Designing a minibinder against a Paenimyroides universal stress protein

The target, a universal stress protein family member or one domain of it: MSAVKKVLIPTDFNVKSLNVLLEFLRRNPNDQFEVILAHGYDMSYSFRDLLFYSEYKILKKIQSEEFRESCKLIENTYQSKITKLKFSILTGSTKRYVKNYVEANNIDCIVCCNDYKMKFKSRDSFNLLPYLKATKVEIINIENTQNVVSELEHSEQLADIFLSSVEQ

The starting binder, 83 residues long: SELEEVLEEVFDTLEEQGSDPQTVEDFRKEMERKMNDPSASDRHIAVLALFRLKEILREEGFTEKKRRAFRKSVVALFKIVFN

Structure prediction before any mutation:
């Protein structure tokens, strides 16, 4: 009897950041996950954002359509392994805030790539990884997600699962 | 371009597998419109192509022969999306 694990993956909302998720799914072929793609967004200098805060509006502001569509494709393709894929904006840039977030949301583990360089479209965005590492939640680091061999393996696995999903 | 080459492979394979000619023509025209739209990236177009292909294969019936016929093109589309 396997439980669905809730995994949090920090992202800059660039498509390349999704390679961590793809490699994690490849390494865990028999497991199911609820996936949270998390992004830090410091609202302390944006009075308008504080006053009219909406996670949806922030997501639309900082996510490209490419990124959103790529996530839909992953969720559709991996529908037997991803029970839920959602985005979350963490609006506090303190260790206490992030620790409280992880605890309140019952995060089972954090999946990241230490060598991935975040590229942010907004200066209000910040890298969650240092704050996530300060929590007591298990951290799974995935290395070498951008080499040619890994990229081909991901594409072949996605294609095979995609074609199998046509039959559903 | 790489996207154009992969899409032509998809259209050719659909024709070879006996897909409805109007369906293939509609798909081709939609992709041509997207490729001429300066706001649409190759990644976005590849995603749309994958969804449209899945829809067509479900509607027309999917077999092991079709799986083998489309695999290479589908791998190439995913490479465009994620690489």
């Amino acid at each position: 009897m396997s439980a669905v694990k809730k995994v949090l993956i920090p992202t800059d909302f660039n498509v390349k950041s999704l390679n961590v998720l793809l490699e994690f799914l490849r390494r865990n072929p028999n497991d199911q996950f609820e996936v949270i793609l998390a992004h830090g967004y410091d609202m302390s200098y944006s009075f308008r954002d504080l006053l009219f805060y909406s996670e949806y509006k922030i997501l639309k502001k900082i996510q490209s359509e490419e990124f959103r569509e790529s996530c839909k494709l992953i969720e559709n393709t991996y529908q037997s392994k991803i029970t839920k894929l959602k985005f979350s904006i963490l609006t506090g840039s303190t260790k206490r805030y992030v620790k409280n977030y992880v605890e309140a949301n019952n995060i089972d583990c954090i999946v990241c790539c230490n060598d991935y360089k975040m590229k942010f479209k907004s200066r209000d965005s910040f890298n969650l990884l240092p704050y996530l590492k300060a929590t007591k939640v298990e951290i799974i680091n995935i290395e070498n997600t951008q080499n040619v061999v890994s990229e081909l393996e991901h594409s072949e696995q996605l294609a095979d699962i995609f074609l199998s999903s046509v039959e559903q | 371009s790489e996207l154009e080459e992969v899409l032509e492979e998809v259209f050719d394979t659909l024709e070879e597998q006996g897909s409805d000619p109007q369906t293939v023509e509609d798909f081709r025209k939609e992709m041509e419109r997207k490729m001429n739209d300066p706001s649409a990236s190759d990644r976005h177009i590849a995603v749309l192509a994958l969804f449209r292909l899945k829809e067509i294969l479900r509607e027309e019936g999917f077999t092991e022969k079709k799986r083998r016929a489309f695999r290479k093109s589908v791998v190439a589309l995913f490479k465009i999306v994620f690489n």

The site is mostly helical. The target's L73, L158, A159, F162, L163 and V166 offer a hydrophobic surface, with V15, L22 and I74 adjoining it and the acidic E65, E66, E69, E156 and D160 nearby. The binder meets it mainly with helices 3 and 4.

All structures here are computed, and every change in binding is a prediction rather than a measurement. Each mutant is made from the best design so far, called the parent, and swaps always refer to binder residues.

1. The L57->M variant will presumably bind more strongly than the parent. On helix 3, leucine touches only the target's V166, whereas the longer, flexible methionine also reaches F162 and L163. This wider hydrophobic coverage probably outweighs the loss of hydrogen bonds from binder R58 to the target backbone. M57 is carried forward.

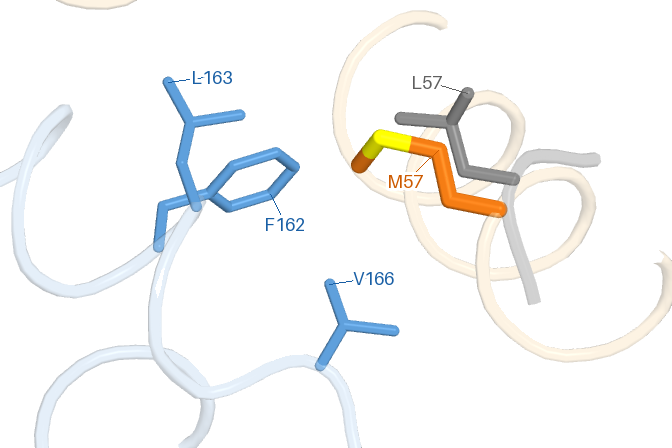
L57->M beside target F162, L163 and V166, with the old side chain gray, the new one orange and target residues blue. In every panel, a dashed line is a polar contact in that particular model; the text follows the consensus of the predictions, so the two can differ.

2. The F51->L/K54->R mutant should bind the target more avidly than the parent. Both swaps lie on helix 3. Leucine keeps the target's K72 and L73 but trades N76 for E69. Lysine 54 hydrogen-bonds to target N76, while arginine, with more donors, bonds to the backbone of N76, F162 and S165 and to the S165 side chain. Either swap could explain the gain, and both are kept.

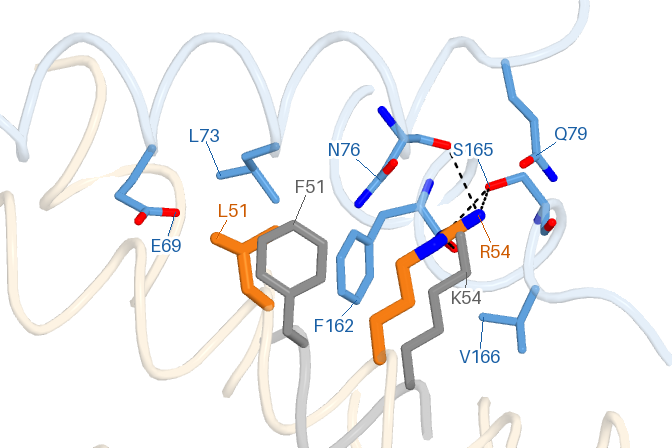
F51->L/K54->R with target E69, L73, N76, F162 and S165.

3. L51->F yields a binder predicted to grip far less firmly than the parent. The restored ring leaves the target's E69 and returns to N76, and binder S41 loses its hydrogen bond to target E66. Perhaps the ring crowds R54, which also uses N76. This single reversal shows that leucine is preferred alongside R54, so L51 stays.

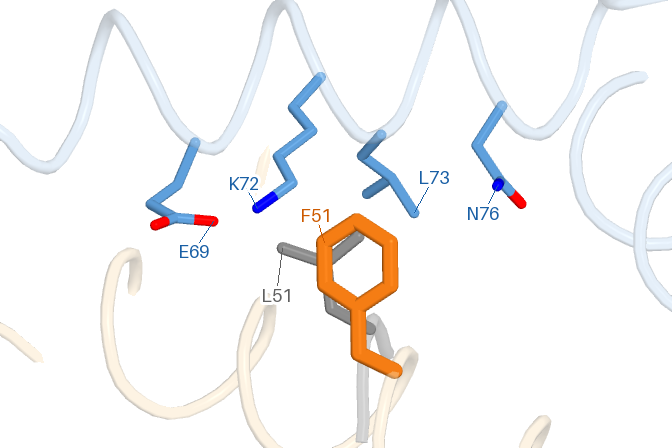
L51->F with target E69, K72, L73 and N76.

4. Once V74->F is introduced, the modelled interaction weakens sharply. Valine on helix 4 sits against the target's A159 and F162, and phenylalanine adds L163. However, binder M57 loses L163, and R54 loses its bonds to the backbone of target N76 and F162. The ring seems too bulky, making its new contact at its neighbours' expense. Valine is retained.

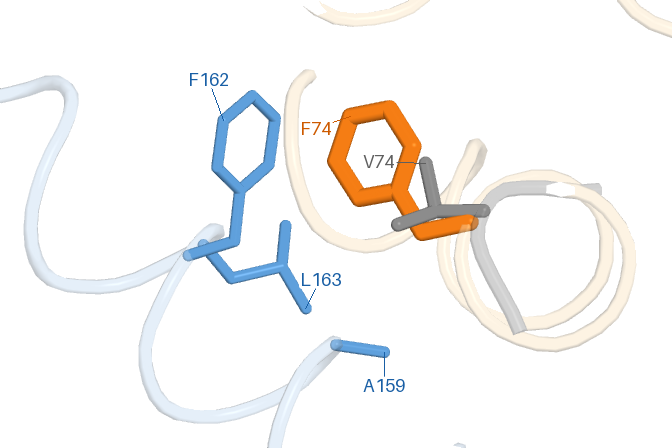
V74->F with target A159, F162 and L163.

5. The R54->A/V75->T/V81->I variant is expected to show stronger binding than the parent. Alanine gives up all of arginine's hydrogen bonds and simply rests on the target's F162. On helix 4, threonine keeps target S155 and E156, polar partners suited to a hydroxyl, but leaves A159. Position 81 is marginal before and after. The contacts do not readily explain the gain, and no one swap can be credited, but the arginine network is evidently dispensable. All three swaps pass into the parent.

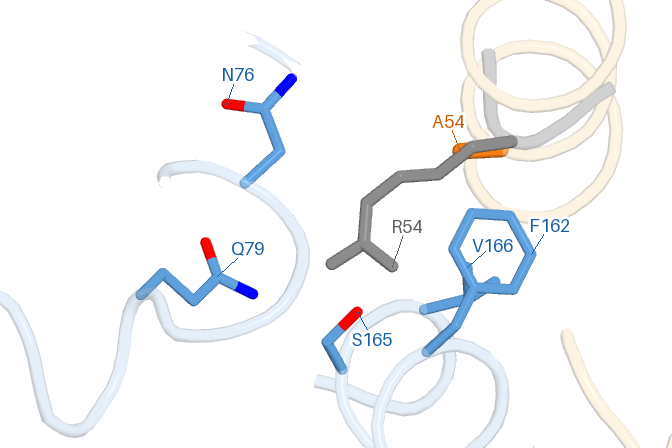
R54->A with target N76, F162, S165 and V166.

6. The R71->M/F82->P mutant should bind much less avidly than the parent. Methionine exchanges a salt bridge with the target's D160 for packing along E156, A159, D160 and L163. Near the end of helix 4, F82 nestles among target V15, L22, I74 and L158, with a backbone hydrogen bond to N19, whereas proline holds no steady contact. Emptying that hydrophobic patch is a likely cost, though the lost salt bridge may matter too. Neither swap is kept.

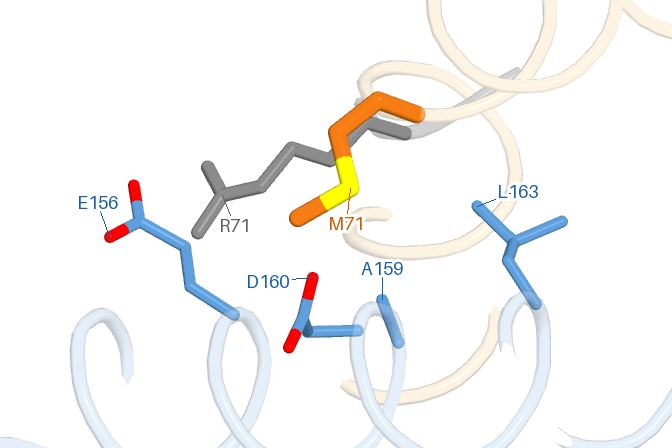
R71->M with target E156, A159, D160 and L163.

7. H44->N/V74->L gives a binder with a weaker predicted grip than the parent's. Histidine on helix 3 lies against the target's E65 and E66, and the smaller asparagine keeps only E66. Leucine 74 reaches target L163, as phenylalanine did in mutant 4. That again suggests limited room at 74, although the swap at 44 may share the blame. The parent stands.

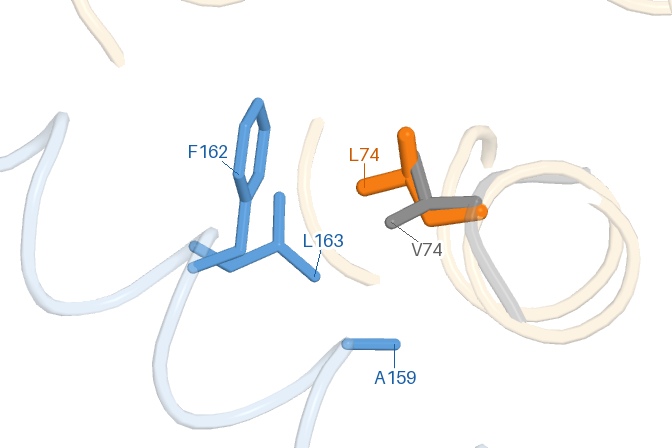
V74->L with target A159, F162 and L163.

8. With A54->S/R58->A in place, the computed interaction is essentially unaltered. Serine touches the target's F162 just as alanine does. Further along helix 3, trimming R58 reduces its packing on target V166 to a graze, while binder R67 picks up V166 and R68 forms a salt bridge with target D160. Such rearrangements may offset the loss. The parent is kept.

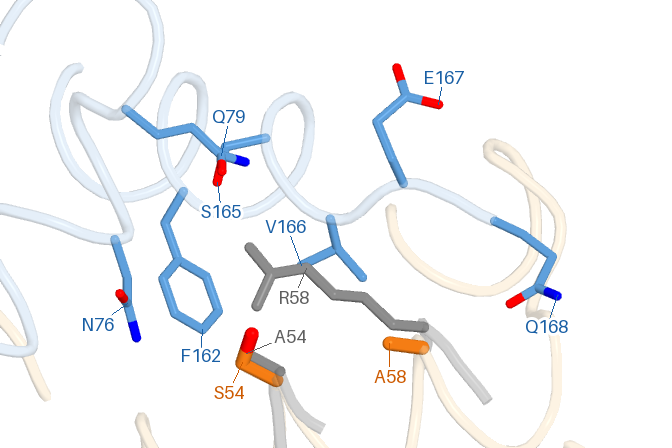
A54->S/R58->A with target N76, F162, S165 and V166.

9. The R58->K/K79->R variant will presumably bind on par with the parent. Lysine 58 lies on the target's V166 as arginine does, and position 79, on helix 4, only brushes target S155 with either side chain. Charges and contacts are both preserved, which fits the result. Neither swap is adopted.

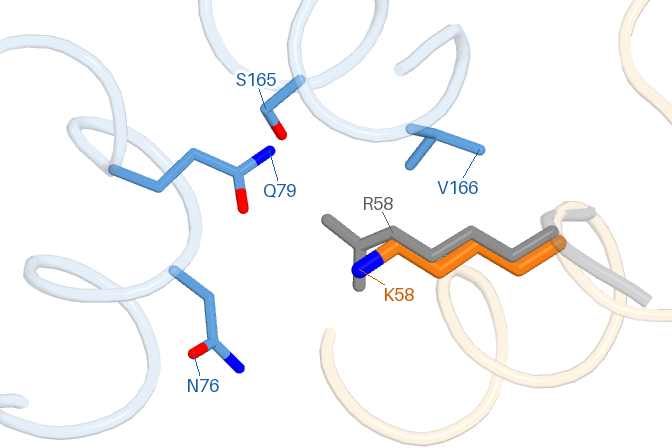
R58->K with target N76, S165 and V166.

10. The F62->R/T75->S/F78->I mutant should bind about as well as the parent. In the loop between helices 3 and 4, arginine leaves the target's L163 but hydrogen-bonds to the E167 backbone. Serine 75 gains a hydrogen bond to target S155. On helix 4, isoleucine 78 keeps target L158 and A159 and adds V149, but gives up L73, S155 and F162. New polar contacts, including a salt bridge from binder R71 to target E156, may compensate for the missing rings. The parent remains.

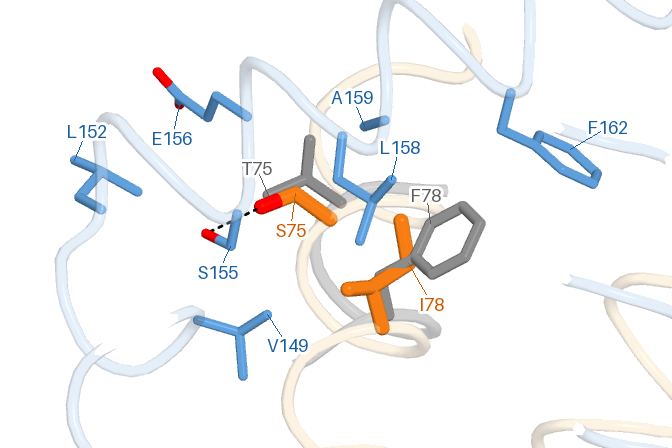
T75->S/F78->I with target V149, S155, E156, L158, A159 and F162.

11. R43->K/H44->R yields a binder expected to hold the target less firmly than the parent does. R43, on helix 3, packs against the target's V15 and forms a salt bridge with E66, despite the like charge of K16 nearby. Lysine manages only glancing contact. Arginine 44 leaves target E65 and gains a salt bridge with E69. Positive charge alone seems insufficient here, though the two effects cannot be separated. Both swaps are dropped.

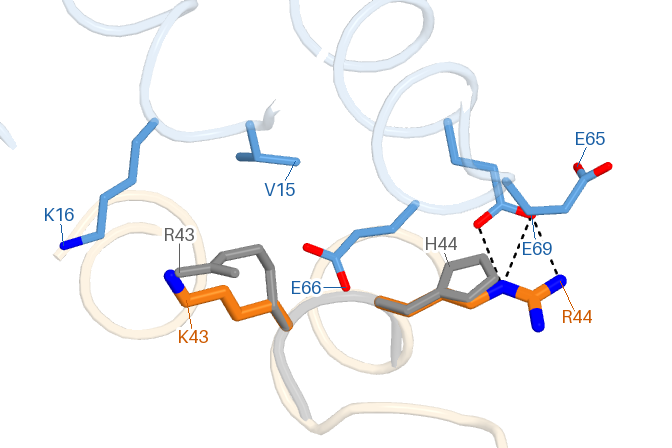
R43->K/H44->R with target V15, K16, E65, E66 and E69.

12. After R67->L, the predicted interaction stays about as strong as the parent's. Arginine on helix 4 packs against the target's L163 and hydrogen-bonds to S164. Leucine keeps L163 and replaces the bond with packing on V166 and E167, apparently an even exchange. R67 is retained.

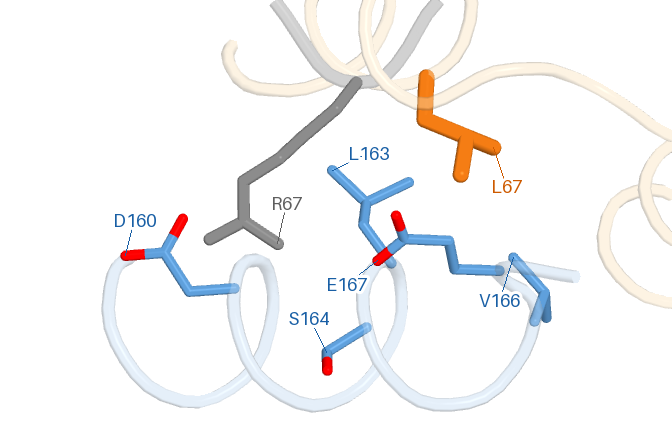
R67->L with target L163, S164, V166 and E167.

13. The H44->Y/F62->S/F70->L variant will presumably match the parent in binding. Tyrosine preserves contact with the target's E65 and E66 and extends to E69. Serine 62 gives up packing on target L163 and E167, and position 70, on helix 4, only skims L163 either way. With mutant 10, this suggests that the ring at 62 is replaceable. The parent is unchanged.

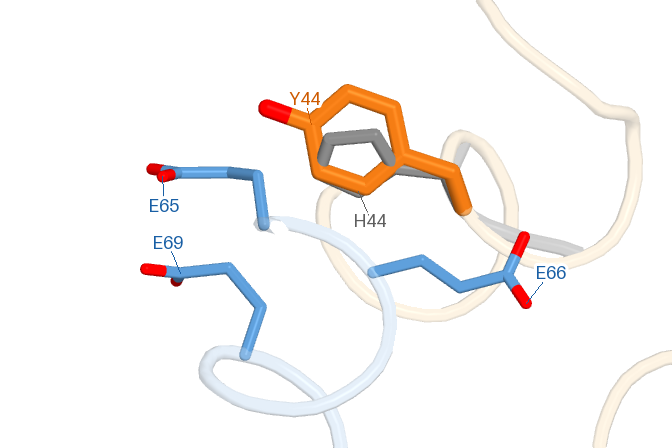
H44->Y with target E65, E66 and E69.

14. The R43->E/F82->D/N83->H mutant should bind far less avidly than the parent. Glutamate 43 loses the salt bridge and brings a like charge toward the target's E66. Aspartate 82 abandons the hydrophobic patch, merely grazing target E151 and H154, and the terminal histidine loses asparagine's contact with E151. As in mutant 6, binder V47 and F78 also slip off target S70 and L73, respectively. The shared loss of F82 is suggestive, but is never tested alone. None of these swaps is kept.

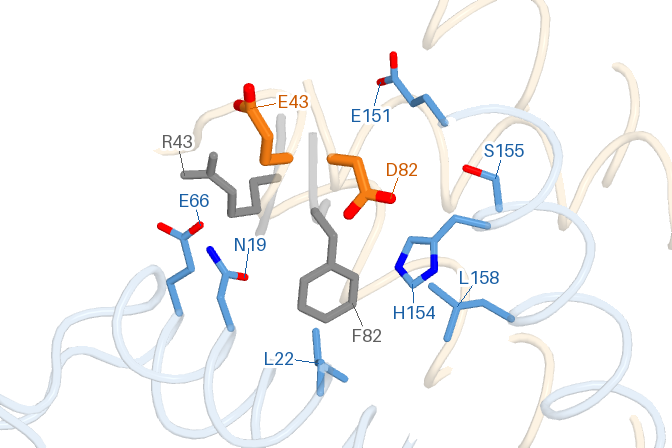
R43->E/F82->D with target L22, E66, E151, H154 and L158.

15. L50->I gives a binder predicted to grip less firmly than the parent. Both isomers pack from helix 3 against the target's L73 and F162. Binder R67 loses its bond to target S164, but that also happens without penalty in mutants 8, 12 and 13, so the contacts do not explain the drop. Isoleucine's branch near the backbone may simply fit less well. L50 stays.

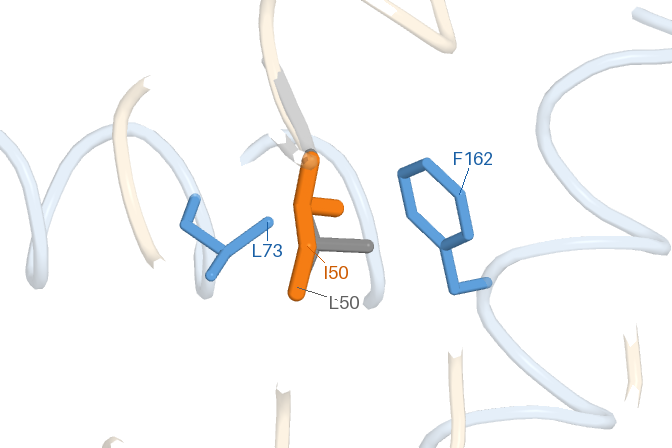
L50->I with target L73 and F162.

The best design overall is mutant 5, which carries F51->L/K54->A/L57->M/V75->T/V81->I relative to the start. It is predicted to bind far better than the starting binder, with a confidently modelled interface.

Its sequence: SELEEVLEEVFDTLEEQGSDPQTVEDFRKEMERKMNDPSASDRHIAVLALLRLAEIMREEGFTEKKRRAFRKSVTALFKIIFN

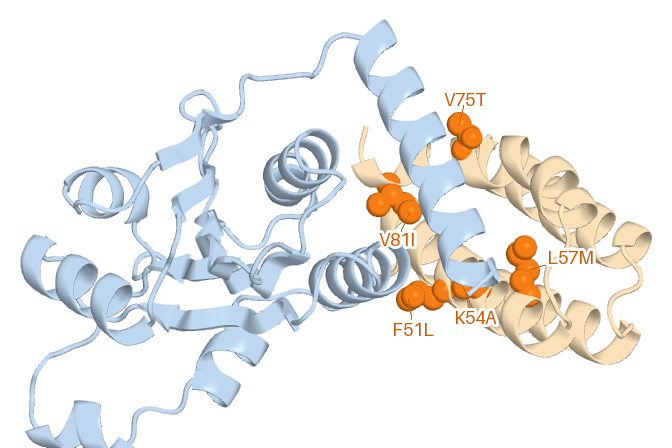
The final complex, with the target pale blue, the binder pale orange and side chains that differ from the start as orange spheres.

For this target, the predictions favor a closely fitted hydrophobic core. The binder's L50, L51, M57 and V74 cover the target's L73, A159, F162, L163 and V166. Single swaps support leucine over isoleucine at 50, leucine over phenylalanine at 51 (tested alongside R54), methionine over leucine at 57 and a compact valine at 74. A small residue suffices at 54. Binder F82 appears to need its large nonpolar side chain for the patch around target V15, L22, I74 and L158, while F78 packs broadly but can give way to isoleucine in combination with other swaps.

At the acidic edges, the favored design pairs binder R43 with target E66 and binder R71 with target D160, with histidine or perhaps tyrosine at 44 and a small polar residue at 75, although this evidence comes from combined swaps. Binder positions 58, 62, 67, 70 and 79 look tolerant. The predictions argue against extra bulk at 74, proline or aspartate at 82 and replacing the arginine at 43, and they warn against assuming that more contacts mean tighter binding.